Q: How does a binder grip a surface crowded with acidic side chains, with a few nonpolar ones among them? That is the problem posed by this site on the nucleoside diphosphate kinase regulator from Alphaproteobacteria.
The target is: MTTSKDGEKPMIHVLDSEADALYELAMSIEERSPDVAGKLFEELDRAQMMVADDLPSDVITMQSEVEFVDERSGCRRKVELVWPRDANLDQNRLSVLTLVGAGLIGLKAGSSINWPDRSGKERFLRIIEVRQPGRDRAA
The starting minibinder is: SLKEKKMEKYLKEIEKLLKKAGPKAEEKYEILRRLVRRAFEKGTKRAYKSVERFVALIAKVTKNEKLGKKLMKVIKKIFQ

Predicted complex (target, then binder):
Amino acid sequence: MTTSKDGEKPMIHVLDSEADALYELAMSIEERSPDVAGKLFEELDRAQMMVADDLPSDVITMQSEVEFVDERSGCRRKVELVWPRDANLDQNRLSVLTLVGAGLIGLKAGSSINWPDRSGKERFLRIIEVRQPGRDRAA
Amino acid sequence: SLKEKKMEKYLKEIEKLLKKAGPKAEEKYEILRRLVRRAFEKGTKRAYKSVERFVALIAKVTKNEKLGKKLMKVIKKIFQ
Repeated sequence: MTTSKDGEKPMIHVLDSEADALYELAMSIEERSPDVAGKLFEELDRAQMMVADDLPSDVITMQSEVEFVDERSGCRRKVELVWPRDANLDQNRLSVLTLVGAGLIGLKAGSSINWPDRSGKERFLRIIEVRQPGRDRAA
Repeated sequence: SLKEKKMEKYLKEIEKLLKKAGPKAEEKYEILRRLVRRAFEKGTKRAYKSVERFVALIAKVTKNEKLGKKLMKVIKKIFQ
């Protein structure tokens, strides 16, 4: 049971170590992609900044692996959320510099997103799993 | 220009405030400086709003609301 009464856009959680880079990306693309830049600025305005030790493991950050289910078809899809230079949709690496990618930052399992299909129609995909393969490997 | 020199003077004040507040605050100077310059060059309310948001971020990350207020006082001098 999770019903937000504080509005339609609940607070999200962002790693403090990633916030500066996300602001810099938003500034760098503002002229050519103002919709995406505006999305990033708005999400960062809502964010609670957290250090990694305090951030729940099911919250999407950069390099998270995210699995979705299309609720209409039952089909599953998995992507890795990546910095723009690492983007490759053929390898399921989705750039944060897309409206979908920017919208993923700070969401967790159980949330849904709108993702346009190849025909341009929106599909509602539900996040069913978030994994953080890169955060604990340096230990 | 004279307006740009005024902005650079106040950016030095902002840098000193961040240095005084400690290394966590100091590391935010480069991004704040660039956001202020962007807002100065664009002259739009949206660009200025991003500066306000980043100052709020600094205050939150450093747990120092007084720093945020001091930064905004100096930034407002740049824009009027």

A: Carboxylates are costly to bury without partners, while nonpolar groups gain from being covered. The starting design has no dependable predicted pose. All structures and effects on binding here are computed, not measured. Each mutant is compared with the parent sequence, meaning the best design so far, and every mutation is in the binder.

Q: I'm worried that R38L with S50F might wreck binding. Should I be?

A: Yes, binding is predicted to worsen. A positive charge on helix 2 and a small hydroxyl on helix 3 give way to nonpolar groups. Neither design docks convincingly, so no contacts explain the drop.

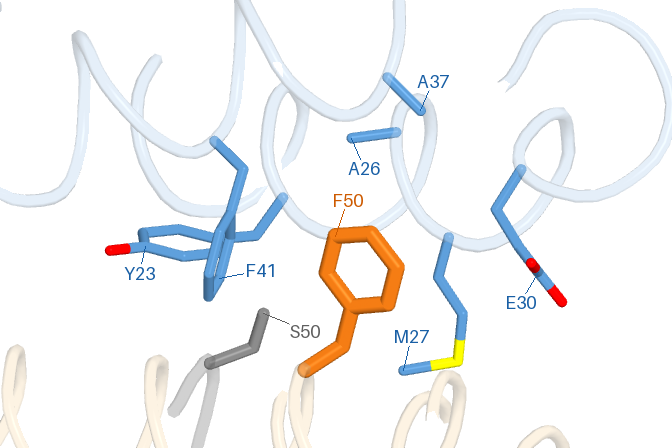
S50F near target Tyr23, Met27 and Phe41, with the old side chain gray, the new one orange and target residues blue. Throughout, dashed lines are the polar contacts of just the one model drawn; the description keeps to bonds found in a majority of the models.

Q: Is R46L with F54M tolerated without loss of predicted affinity?

A: No, predicted affinity falls. Helix 3 gives up a charge and an aromatic ring, and the binder's placement stays uncertain.

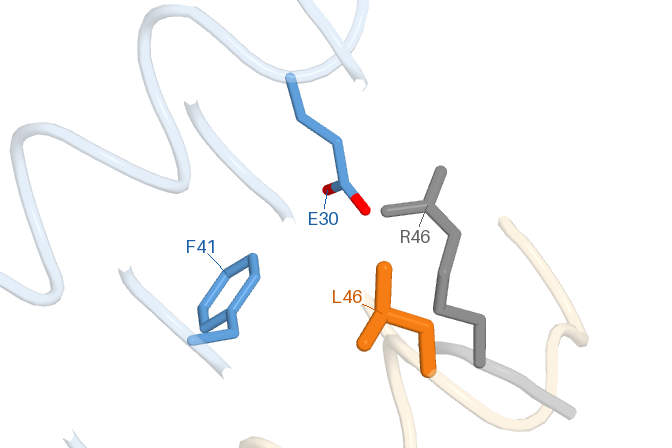
R46L with target Glu30 and Phe41.

Q: Is the R53Y, F54L mutant expected to bind more or less avidly than the parent sequence?

A: Less avidly, by prediction. Helix 3 loses an arginine that might suit an acidic surface, but without a reliable pose that is conjecture.

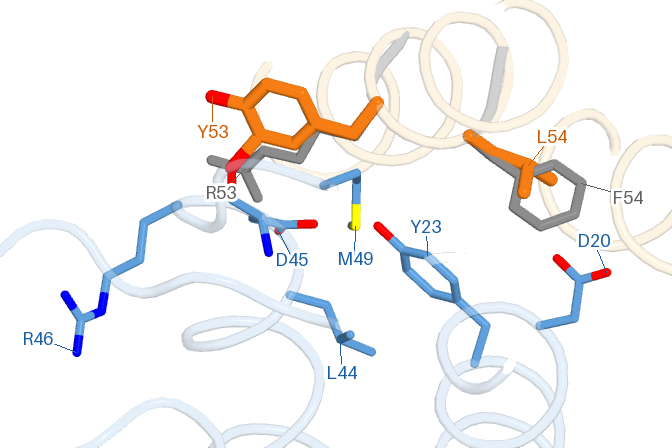
R53Y and F54L near target Tyr23 and Asp45, with the old binder overlaid on the new pose.

Q: Is K28L with I31A predicted to bind more weakly or more strongly?

A: It is predicted to bind more weakly. Helix 2 loses a charge at one position and bulk at the other, and no clear interface emerges.

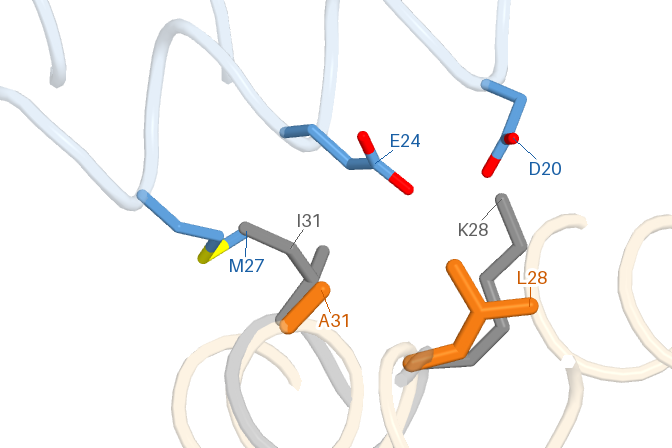
K28L and I31A near target Asp20, Glu24 and Met27, with the old binder overlaid on the new pose.

Q: Would ordering L35Y with L57V be expected to give me a better binder?

A: No, a worse one is expected. A leucine on helix 2 becomes aromatic and one on helix 3 shrinks, leaving the docking unresolved.

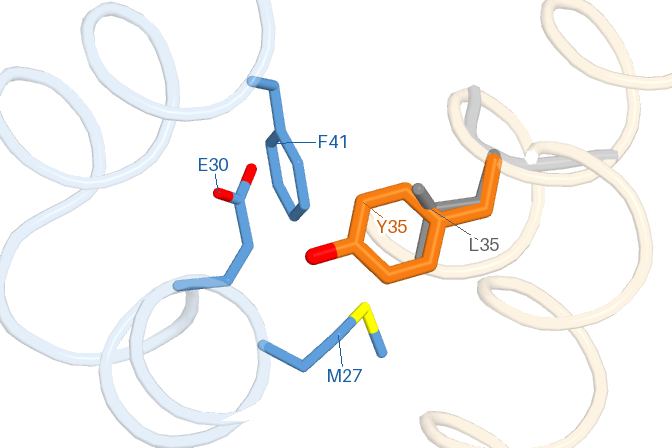
L35Y near target Met27, Glu30 and Phe41, with the old binder overlaid on the new pose.

Q: Do I31H and R34N raise, lower or preserve predicted binding?

A: They lower predicted binding. Polar groups replace a hydrophobic and a charged side chain on helix 2, with no trustworthy contacts to show why that hurts.

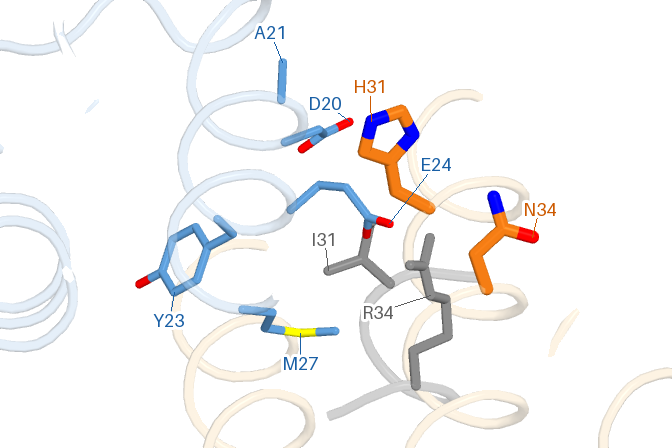
I31H and R34N with target Asp20, Glu24 and Met27.

Q: Should I worry that R38V with R53Y might ruin binding?

A: Yes, it is predicted to weaken. Helices 2 and 3 each lose an arginine, which may reduce attraction to the target, though the pose is too doubtful to tell.

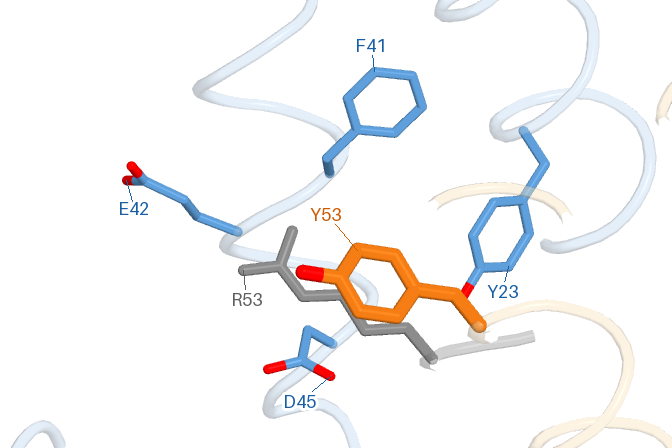
R53Y with target Tyr23, Phe41 and Asp45.

Q: Can the binder take R46H and S50E without losing computed affinity?

A: No, computed affinity drops. Helix 3 becomes less positive, plausibly a poor match for carboxylates, but again there is no settled pose. The starting design remains the parent sequence.

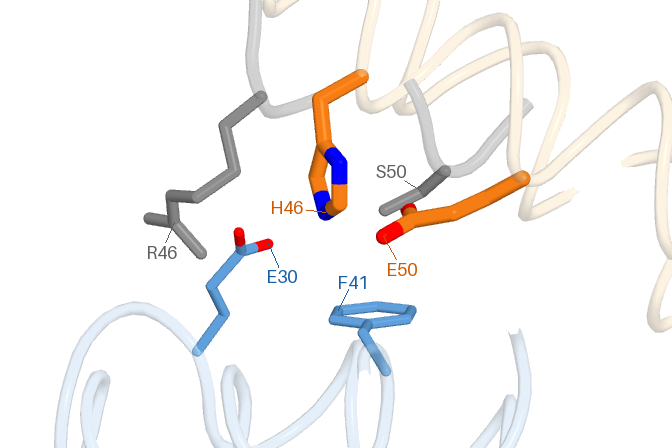
R46H and S50E with target Glu30 and Phe41.

Q: Is the L57Y, K60L mutant expected to bind less or more avidly?

A: Far more avidly, the prediction says, and a defined interface appears. On helix 3, the binder's Tyr57 rests against target Asp16, Ala19 and Met49, and hydrogen bonds to Asp20 and the backbone of Asp16. The binder's Leu60 also lies against Met49, probably a better partner for that nonpolar side chain than a charged lysine. The mutations come together, so neither takes sole credit. This becomes the parent sequence.

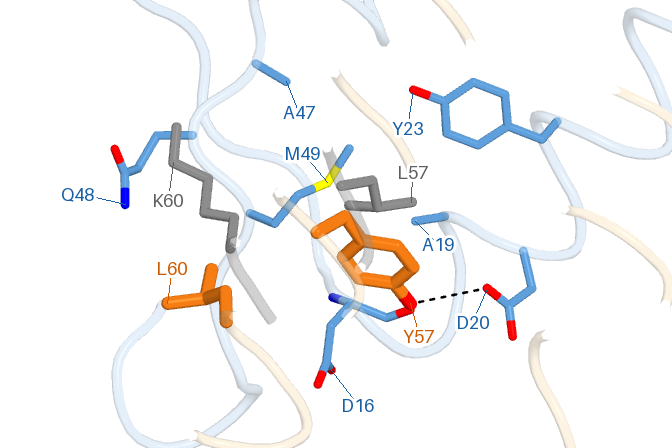
L57Y and K60L with target Asp16, Ala19, Asp20 and Met49.

Q: Would I31L with R38K be predicted to bind more weakly or more strongly?

A: Much more weakly, by prediction, and the pose is no longer dependable. On helix 2 of the parent sequence, Ile31 sits against target Asp20 and Glu24, while Arg38 contacts Phe41 and forms a salt bridge with Glu30. The mutations preserve hydrophobicity and charge, so shape or reach may matter at one or both positions.

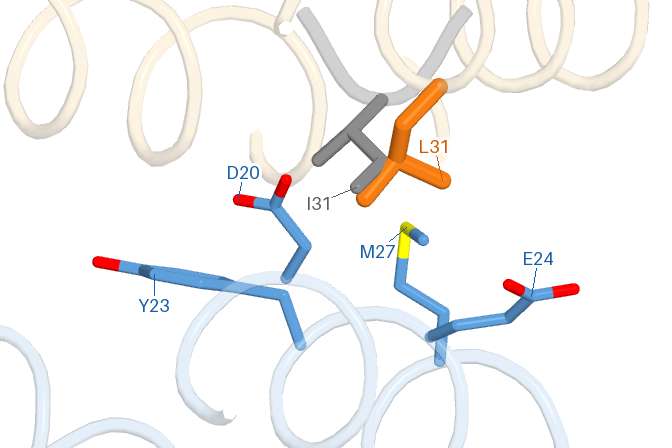
I31L with target Asp20, Tyr23, Glu24 and Met27.

Q: Would ordering R53K with Y57L be expected to get me a better binder?

A: Yes, a better one is predicted. The binder's Lys53 keeps the arginine's packing against target Asp45 and its hydrogen bond to the Ala47 backbone, but drops the one to the Asp45 backbone. Leu57, the original residue, still covers target Asp16, Ala19 and Met49 without the tyrosine's hydrogen bonds, and the binder's Phe54 gains contact with Asp20. A closer fit may outweigh the lost bonds. This is the new parent sequence, retaining K60L.

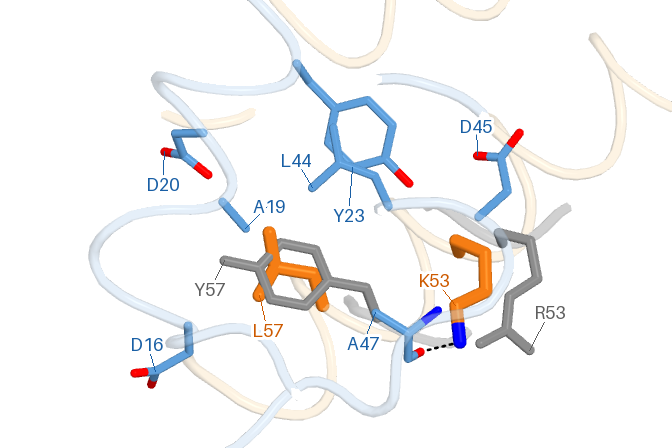
R53K and Y57L with target Asp16, Ala19, Asp20, Asp45 and Ala47.

Q: Do I31R and K53V raise, lower or preserve predicted binding?

A: They lower predicted binding sharply, leaving the docking uncertain. Arginine replaces the compact isoleucine against target Asp20, and valine cannot supply the lysine's side-chain hydrogen bond to the target's Ala47 backbone. Either could be responsible, but adding a positive charge beside a carboxylate is evidently no guarantee.

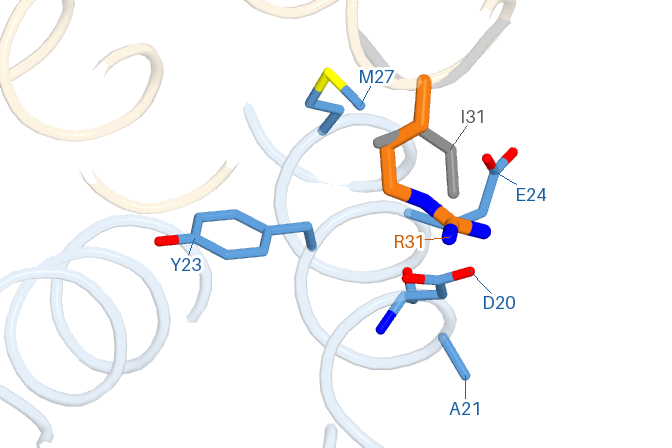
I31R near target Asp20 and Glu24, with the mutant overlaid on the parent sequence's pose.

Q: I'm worried K42E with F54L might wreck binding. Should I be?

A: Yes, predicted binding is far worse, with no reliable pose. The binder's Lys42 forms a salt bridge with target Glu30, which a glutamate would probably repel. Its Phe54 lies against target Asp20 and Tyr23, and leucine may cover them less well.

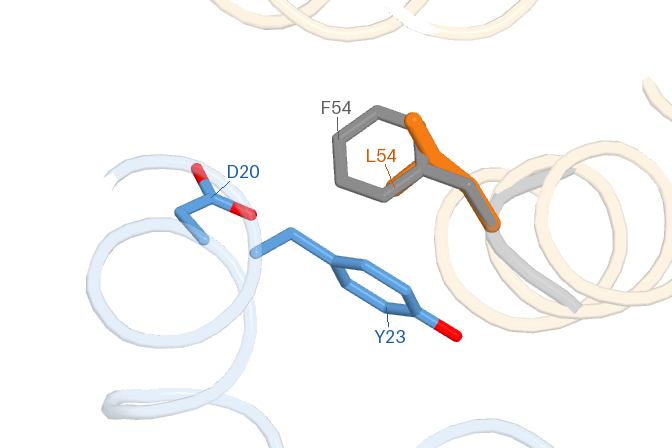
F54L near target Asp20 and Tyr23, with the mutant overlaid on the parent sequence's pose.

Q: Is R46K with K53R tolerated without loss of predicted affinity?

A: Yes, predicted affinity is about unchanged. The binder's Arg46 only grazes target Phe41, Glu42 and Asp45, and lysine just brushes Asp45. Arg53 keeps the lysine's contacts and regains the hydrogen bond to the Asp45 backbone, with no evident net benefit. Either basic residue seems to serve at these positions, and the parent sequence stays.

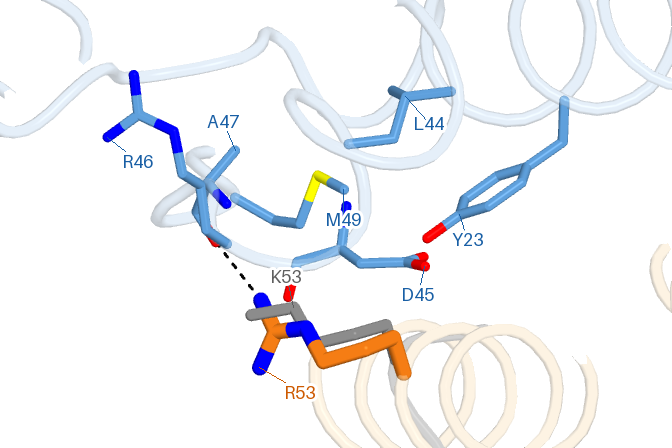
K53R with target Leu44, Asp45 and Ala47.

Q: Is the R38Y, L57Q mutant expected to bind more or less avidly?

A: Far less avidly, by prediction, although it still docks. The binder's Tyr38 contacts target Met27, Glu30 and Phe41, but an ordinary hydrogen bond replaces the salt bridge to Glu30. Gln57 hydrogen bonds to target Asp20 and the Asp16 backbone and still touches Met49, yet loses the leucine's packing on Asp16 and Ala19. The new bonds apparently cannot repay the lost charge pairing, the lost packing, or both.

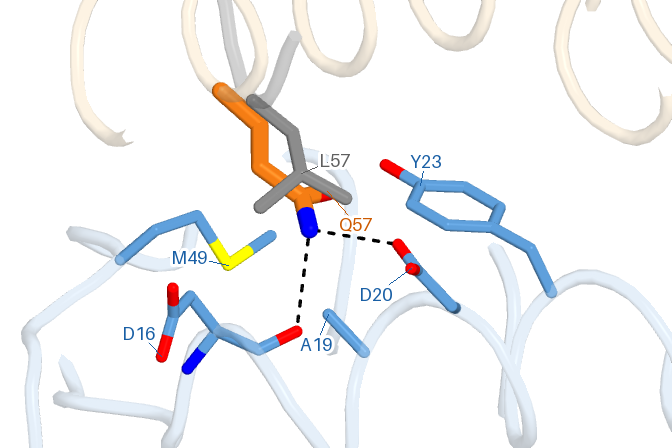
L57Q with target Asp16, Ala19, Asp20 and Met49.

Q: Is L35A with R46H predicted to bind more weakly or more strongly?

A: Much weaker binding is predicted, with the placement again in doubt. The binder's Leu35 covers target Tyr23 and Met27, and alanine would probably leave a gap. Arg46 makes only glancing contact, but histidine also removes most of its charge near target Glu42 and Asp45, so either mutation may contribute.

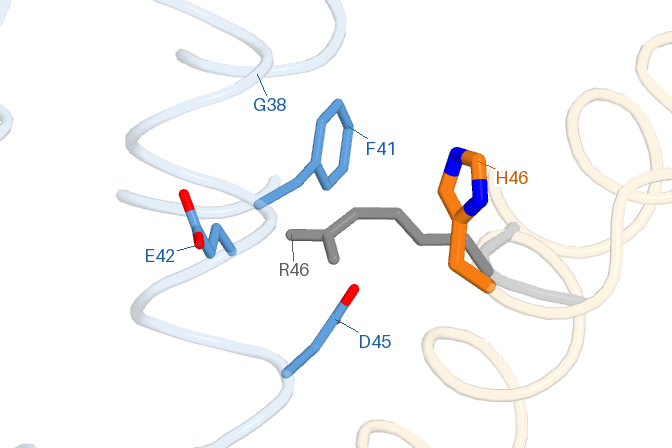
R46H near target Phe41, Glu42 and Asp45, with the mutant overlaid on the parent sequence's pose.

Q: Would ordering L35M with K53E be expected to give me a better binder?

A: No, a far worse one is expected, without a convincing pose. Flexible methionine may fit target Tyr23 and Met27 less snugly than leucine. Glutamate at binder position 53 cannot donate the hydrogen bond to the target's Ala47 backbone and would probably repel Asp45.

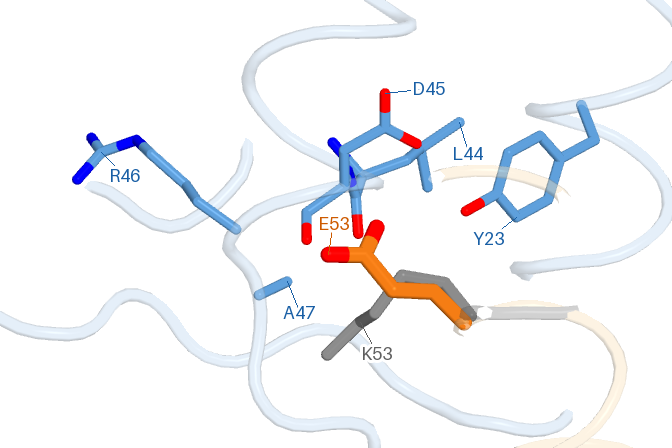
K53E near target Asp45 and Ala47, with the mutant overlaid on the parent sequence's pose.

Q: Which design is best overall?

A: The one carrying R53K and K60L, with position 57 back at leucine. It has a confidently modelled interface and is predicted to bind far better than the start.
Its sequence is: SLKEKKMEKYLKEIEKLLKKAGPKAEEKYEILRRLVRRAFEKGTKRAYKSVEKFVALIALVTKNEKLGKKLMKVIKKIFQ

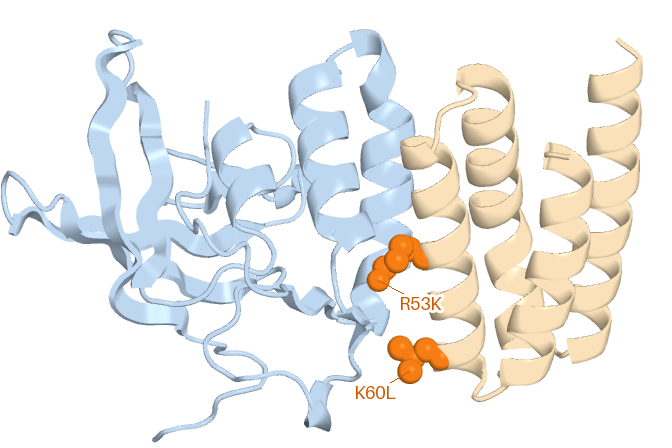
The final complex, with the target pale blue, the binder pale orange and side chains that differ from the start as orange spheres.

Q: What does this target want from a binder?

A: The predictions favor nonpolar packing flanked by positive charges. The binder's Leu35 and Phe54 cover target Tyr23, with Leu35 also on Met27. Leu57 and Leu60 meet target Met49, while Ile31 rests on Asp20 and Val61 on Asp16.

Binder helix 2 supplies the salt bridges: Lys28 to target Asp20, Arg34 to Glu24, and Arg38 and Lys42 to Glu30. On helix 3, Lys49 lies against target Asp45 and Ser50 hydrogen bonds to it. Position 53 suits lysine or arginine, reaching the target's Ala47 backbone.

The predictions argue against acidic residues at binder positions 42 and 53, smaller side chains at 35 and 54, glutamine at 57, and replacing Ile31 or Arg38. Since the mutations come in pairs, each warning is an inference, and extra hydrogen bonds are no assurance of better predicted binding.